# Reshaping a nanobody against a Roseateles lipase modulator

The target is a lipase modulator from Roseateles, possibly just one domain of it. The site spans several helices and their connecting loops, mixing hydrophobic patches with charged side chains.

Target sequence: MDEATRLDVEKLFSLNEPAARVRKQRMLEASLPPDAAREFAALMSRYDHYQEAQFQQLPPGEAAHSRADAMAQFDRLRALRVQYFGALLAERLYGAEEAQQLKLLAQFPIDPRP

Starting nanobody: QVQLVESGGGLVQAGGSLRLSCTASGRISSKTAIAWFRQAPGKERDRVSAISLIGGYTWYHDSVKGRFTISRDNAKNTVYLQMNSLKPEDTAVYYCAAIEPLGGFWVLEEDYWGQGTQVTVSS

The two are predicted to dock like this:
Amino acid sequence: MDEATRLDVEKLFSLNEPAARVRKQRMLEASLPPDAAREFAALMSRYDHYQEAQFQQLPPGEAAHSRADAMAQFDRLRALRVQYFGALLAERLYGAEEAQQLKLLAQFPIDPRP
Amino acid sequence: QVQLVESGGGLVQAGGSLRLSCTASGRISSKTAIAWFRQAPGKERDRVSAISLIGGYTWYHDSVKGRFTISRDNAKNTVYLQMNSLKPEDTAVYYCAAIEPLGGFWVLEEDYWGQGTQVTVSS
Repeated sequence: MDEATRLDVEKLFSLNEPAARVRKQRMLEASLPPDAAREFAALMSRYDHYQEAQFQQLPPGEAAHSRADAMAQFDRLRALRVQYFGALLAERLYGAEEAQQLKLLAQFPIDPRP
Repeated sequence: QVQLVESGGGLVQAGGSLRLSCTASGRISSKTAIAWFRQAPGKERDRVSAISLIGGYTWYHDSVKGRFTISRDNAKNTVYLQMNSLKPEDTAVYYCAAIEPLGGFWVLEEDYWGQGTQVTVSS
């Protein structure tokens, strides 16, 4: 499972109705071998719990007033992903995005100085 | 290119209600949340509420919990902010924005912002 798989899970959660999401999930699981279906169902459940935790613990739009603030927020987000997915799966799901975010974080504006 | 348009602002008596709307004119697939912010004259812009475009999870600033409700209608590409029990301190220009769930990663790209709608709550 990788970043493309995570994006597919996100697409399922963005469907309008919870009932429609459950039906589509069941159809996908029925088309998979039993082991793959169990893995997919576990990922859906972990993603659901992770999303709720993220919104409560790391609310969108929180300002970062320094590079240190931005790094702390990034570290909290990474820790949350490891908590809900484990280190190996979190790397597969988010590693490319996090690498890009680290590059942008290194460009965080420094206070003007003489 | 996405444009966000707010509507529903106005003048209301303290204790009254207003419903703000935020309608997206395009795809916001690179963003995973819509948030409401407000800015009163001479003050910094404050975060009010947010909703996940992915799970429908919601967040509220403590100052509005129990009075404001955020919701969405995906068929209309619209997010609503129902504001009840309004107080004079709620007076502000209200902005919606399409953002990443972590505002601290605003460095990925500029968020999409609406032009704002005025809310005025008189005593």

Numbering runs sequentially along each chain, and every swap is in the binder. All structures and binding effects here are model predictions, so experiments could tell a different story. Each round is judged against the current lead, initially the starting nanobody.

## The CDR2 face and its neighbours

Could Y57F cost the binder some of its grip? Yes, the predicted grip loosens sharply, and no reliable pose emerges. In CDR2, Y57 lies against target Q51, E52 and F55 and hydrogen-bonds to target D48. Phenylalanine keeps the ring but lacks the hydroxyl, which suggests that D48 needs a partner.

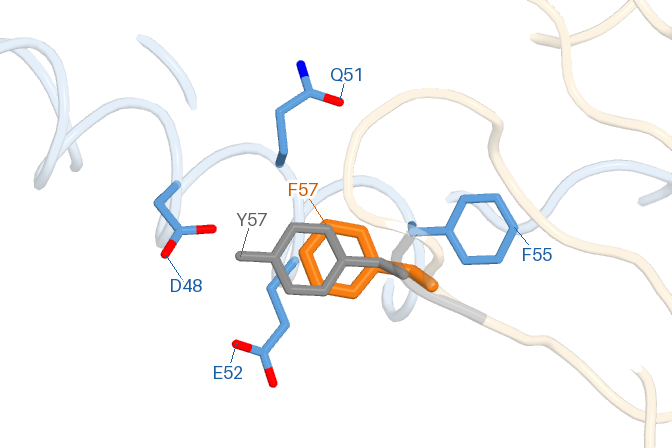
Y57F beside target D48, Q51, E52 and F55, with the old side chain gray, the new one orange and target residues blue. The close-ups each come from a single predicted structure, whose polar contacts are dashed; a bond that most other predictions lack is treated as absent in the text.

Would we regret ordering A50K? Not really; predicted binding is about unchanged. Like alanine, this CDR2 lysine touches target F55 and P60, and it adds a hydrogen bond to the target's L58 backbone. But the pose shifts and binder R47 loses its bond to target P59, perhaps cancelling the gain. We keep alanine.

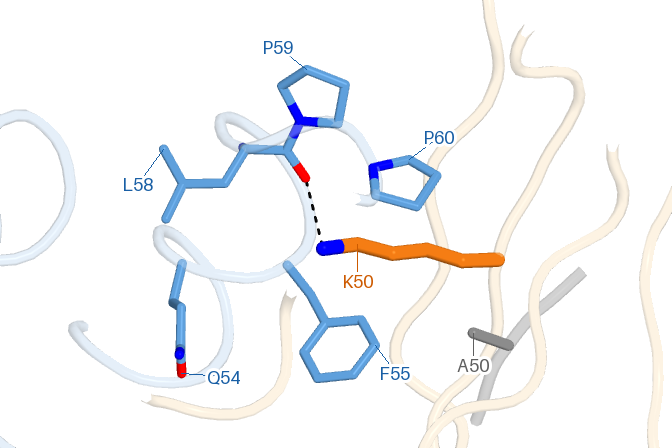
A50K near target F55, L58 and P60.

Do A50I, I99W, G103S and W106F together strengthen, weaken or preserve binding? They weaken it greatly, by this estimate, leaving the pose uncertain. Binder A50 and I99 both meet target P60, while CDR3's G103 and W106 contribute little contact. Larger side chains might crowd that proline, but no swap is isolated.

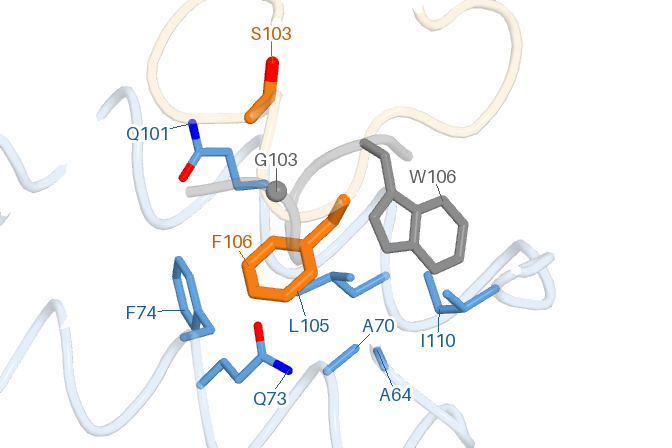
W106F and G103S, with target Q73, F74 and Q101.

Is Y57F with G103L and V107L a favourable change? No, it is predicted to be unfavourable, again without a dependable pose. The leucines enlarge CDR3 positions that hardly engage the target, and apparently cannot make up for the missing bonds to target D48.

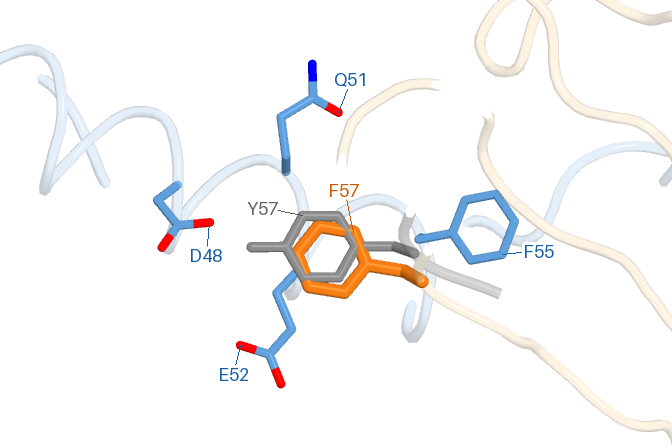
Y57F with target D48, Q51, E52 and F55.

## The tip of CDR3

Is G103A better, worse or a tie? The prediction is a tie. Alanine only grazes target Q73, as glycine does, so the extra methyl seems to find little to do. Glycine stays.

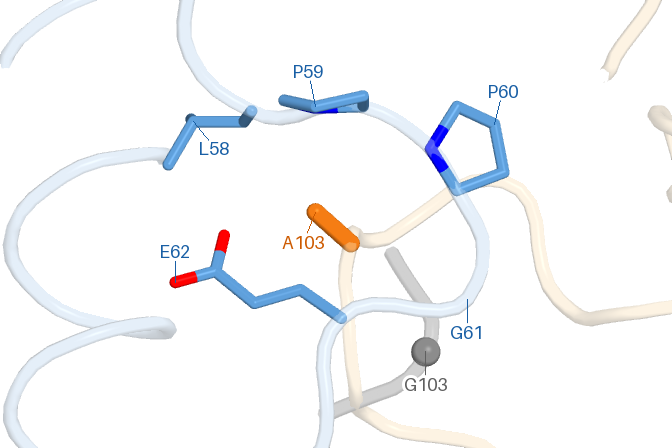
G103A, with the target loop from L58 to E62.

True or false: the F105S variant binds less tightly than the current lead? False; it is predicted to bind more tightly, and takes over. The binder's phenylalanine rests against target F74 and Q101, whereas serine merely brushes target Q73. The contacts, which dwindle, do not explain the gain; possibly a small residue lets the loop settle more easily.

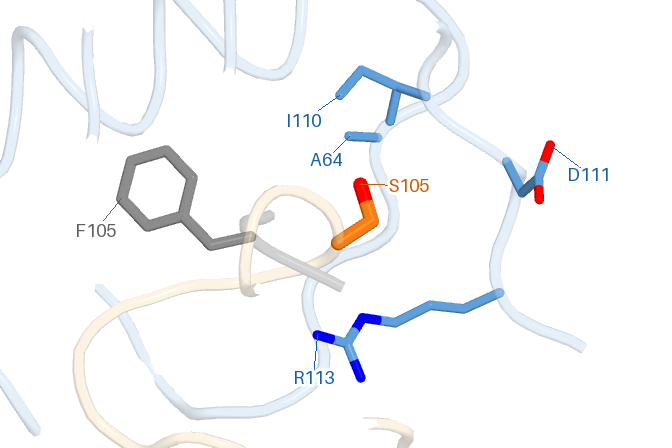
F105S, with the old binder laid onto the new pose, and target A64, I110 and R113.

## The edges of the site

Could G55K, Y57R and L108F loosen the grip? Yes, severely in the prediction, with no convincing pose. In CDR2, G55 makes a backbone hydrogen bond with target F13, and Y57 supplies both a ring and a bond to target D48; either loss could matter. Binder L108 has no steady contact to lose.

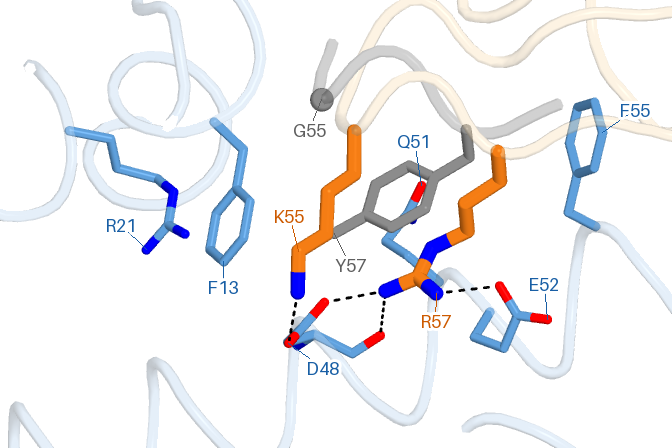
Y57R and G55K among target F13, D48, Q51 and F55.

Would we regret I54M with D111Y? No, predicted binding improves, and both enter the current lead. The flexible CDR2 methionine keeps isoleucine's contact with target F13 and also reaches target E10. The CDR3 tyrosine trades a salt bridge to target R113 for contact with both R113 and G61. The pose shifts, pairing binder K31 with target E10 and binder S105 with target Q101, so the benefit may be spread widely.

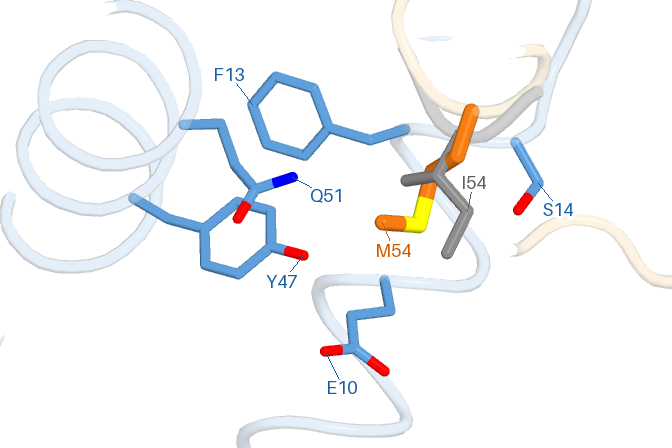
I54M beside target E10, F13 and S14.

Does L102F strengthen, weaken or preserve binding? It roughly preserves it, by this estimate. The new CDR3 ring meets target L104 and F108, a natural hydrophobic match, but leucine's backbone hydrogen bond to target Q101 disappears. It looks like an even trade, and leucine stays.

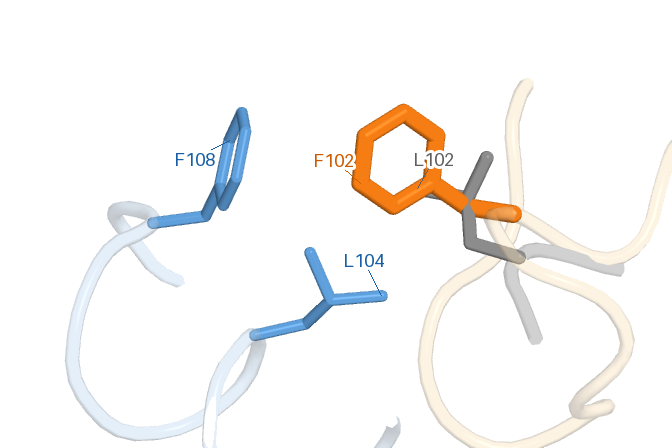
L102F next to target L104 and F108.

## Around the target's F55 helix

Are S52F, G55K, T58A and Y111E favourable together? No, they are predicted to be highly unfavourable, and the pose is unresolved. Binder S52 sits against target F55, where a ring may not fit, and glutamate removes the aromatic surface facing target G61. Binder G55 and T58 bond through their backbones, making those swaps harder to interpret.

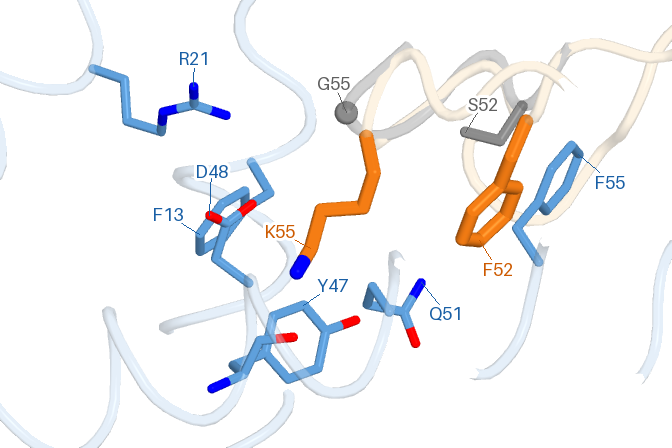
G55K and S52F, with the variant laid onto the earlier design's pose, near target F13, D48 and F55.

How should we tag A33E, A50D, I51R and S105I: better, worse or tie? Far worse, as modelled, with no trustworthy pose. Binder A33 and A50 touch target P60 and F55 respectively, and acids plausibly suit these nonpolar surfaces poorly. Arginine adds another charge near target F55, while isoleucine cannot make serine's side-chain bond to target Q101.

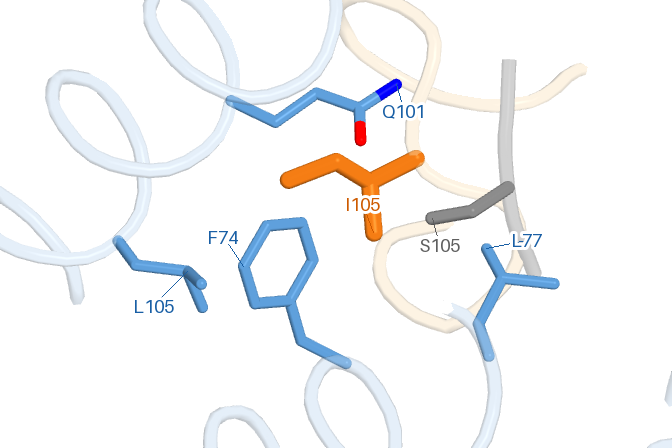
S105I among target F74, L77, Q101 and L105.

True or false: Y57V with G103V and G104P binds less tightly than the current lead? True, and the predicted drop is large. Binder V57 keeps tyrosine's packing partners but abandons target D48. The CDR3 valine and proline gain contact with target Q101, yet binder S105 loses its bond there. Replacing both glycines may also stiffen the loop awkwardly.

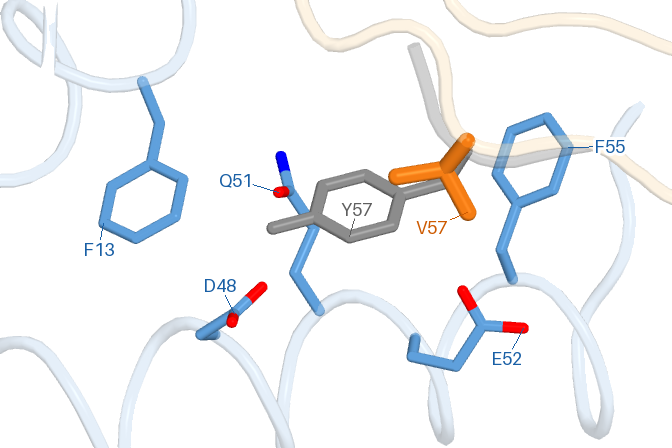
Y57V with target D48, Q51, E52 and F55.

## CDR1 and the flanking helices

Could S30V, K31R, S52N and L108D cost some grip? Yes, a great deal of the predicted grip goes. In CDR1, valine leans on target S14 and arginine extends lysine's salt bridging from target E10 to E97; binder N52 still meets target F55. However, aspartate gives up leucine's hydrophobic contact with target L104 and L105, and hydrogen bonds to target F13 and Q101 vanish. Those losses may outweigh the added salt bridge.

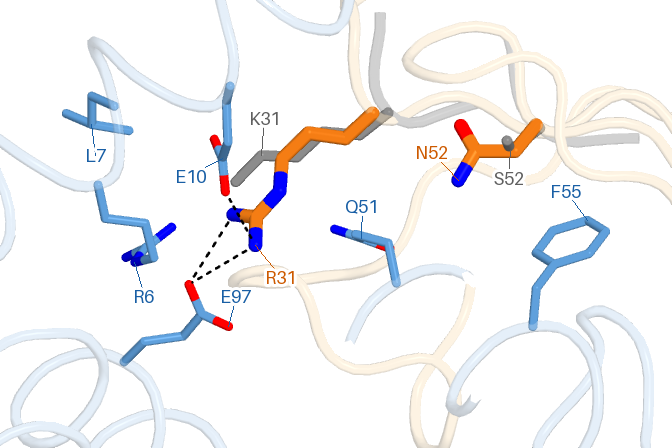
K31R and S52N, with target R6, E10, F55 and E97.

Would we regret G55N, G104S and E109A? No, predicted binding improves, and all three carry forward. Where glycine only skimmed the surface, binder S104 hydrogen-bonds to target R6 and E10, bonds through its backbone to R81 and E97, and touches Y94. A small hydroxyl plausibly suits this charged cluster, though the credit is shared. Binder N55 exchanges the backbone bond with target F13 for a bond to Q51, while binder A109 lets go of target P60 and G61.

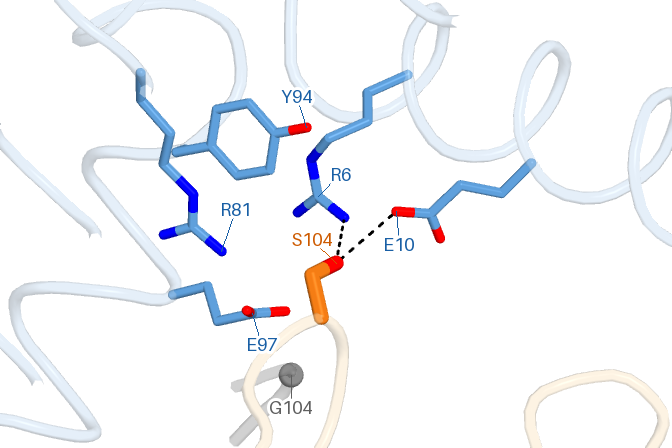
G104S amid target R6, E10, R81, Y94 and E97.

Do K31N, N55R, Y57F and Y111M strengthen, weaken or preserve binding? They strengthen it, by this estimate, giving a new current lead. Binder N31 drops the salt bridge to target E10, and binder M111 keeps contact with target G61. Y57F again removes the bond to target D48, but now binder R55 forms a salt bridge there, while bonding to target Q51 and touching F13. Arginine seems to take over the hydroxyl's job, which would explain why a swap that hurt alone is tolerated here.

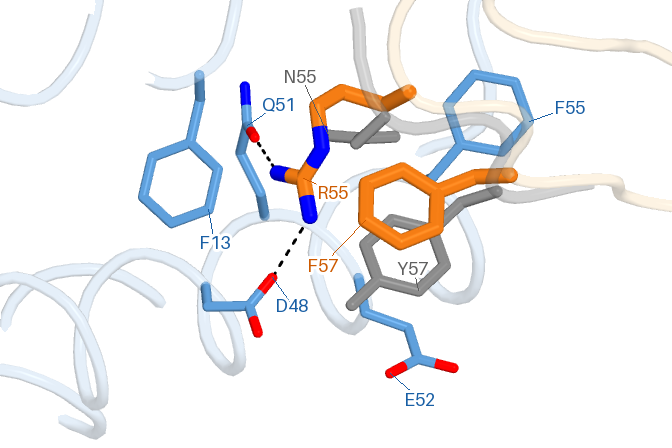
Y57F and N55R with target F13, D48, Q51 and F55.

## CDR3 against the charged cluster

Is the combination of M54L, F57H, S104A and L108Y favourable? No, it is predicted to be strongly unfavourable. Alanine has no hydroxyl, and of serine's bonds to target R81 and E97, only the backbone bond to E97 survives. Histidine also loses contact with target Q51. Binder L54 still touches target S14 and binder Y108 adds a bond to the target's L105 backbone, apparently too little to compensate.

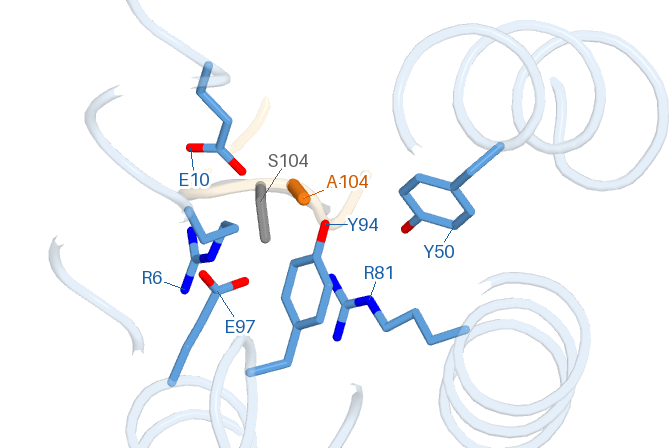
S104A near target R81, Y94 and E97.

Is S105G better, worse or a tie? Worse, in the prediction. Both residues make only glancing contact around target Q54, L77 and R81, but neighbouring binder S104 loses its bonds to R81, even as it gains one to target R6. Serine at 105 may therefore help by holding the loop in shape.

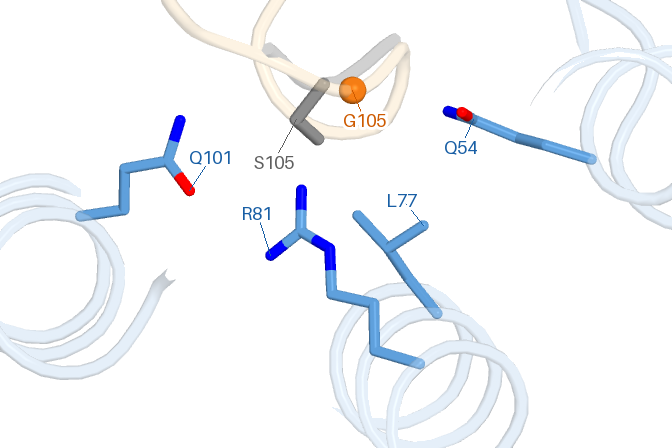
S105G with target Q54, L77, R81 and Q101.

True or false: F57Y with S104G and S105F binds less tightly than the current lead? True; predicted binding falls steeply. Tyrosine regains its bonds to target D48, and phenylalanine nestles among target F74, L77 and L105. Yet glycine forfeits the bonds to target R81 and E97, making a backbone bond to Q54 instead. The added packing seems a poor substitute for that polar network.

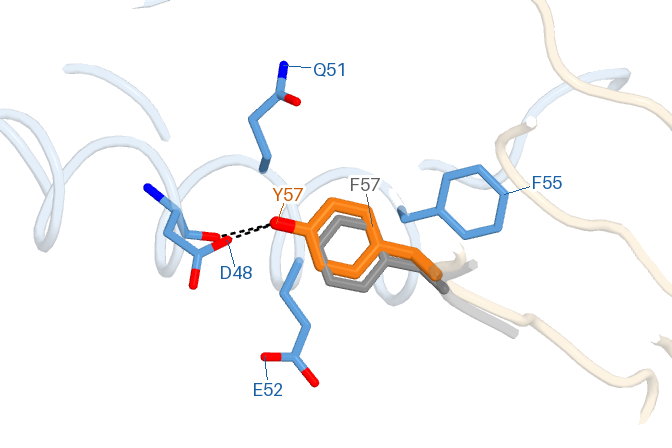
F57Y beside target D48, Q51, E52 and F55.

Could S105R with V107P weaken the grip? Yes, the predicted grip loosens greatly. Arginine makes a new hydrogen bond to target Q73, but proline gives up valine's contact with Q73 and F74. Binder L102 and S104 also lose bonds to target Q101, R81 and E97, suggesting a disturbed loop.

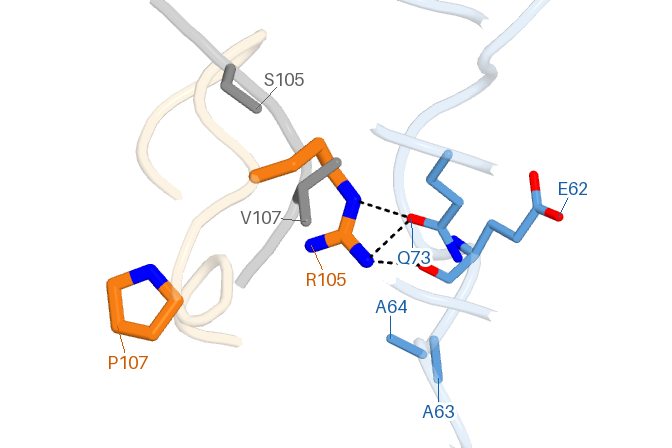
S105R and V107P, with the old binder laid onto the new pose, near target E62, A64 and Q73.

## The interface as a whole

The best design carries K31N, I54M, G55R, Y57F, G104S, F105S, E109A and D111M relative to the start. It is predicted to bind far better, with a confidently modelled interface.

Final nanobody: QVQLVESGGGLVQAGGSLRLSCTASGRISSNTAIAWFRQAPGKERDRVSAISLMRGFTWYHDSVKGRFTISRDNAKNTVYLQMNSLKPEDTAVYYCAAIEPLGSSWVLAEMYWGQGTQVTVSS

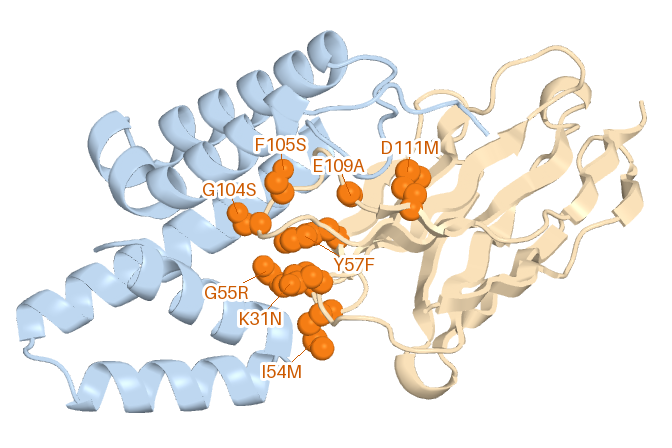
The final complex, with the target pale blue, the binder pale orange and side chains that differ from the start as orange spheres.

What does this target want? The predictions favour covering its F55 and P59–G61 stretch with small residues at binder 33, 50 and 52, larger hydrophobic ones at 59, 99 and 106, and a phenyl ring at 57. Framework R47 adds hydrogen bonds to that loop's backbone. Target D48 appears to need a partner, either tyrosine at binder 57 or arginine at 55.

In CDR3, the predictions favour serine at 104 for target R81 and E97, serine at 105, and hydrophobic residues at 107 and 108 for target F74, L105 and F108. They discourage leaving D48 unpaired and putting either glycine or bulk at binder 105. Acids facing the hydrophobic patches and prolines in the CDR3 tip also look risky, though these appear only alongside other swaps.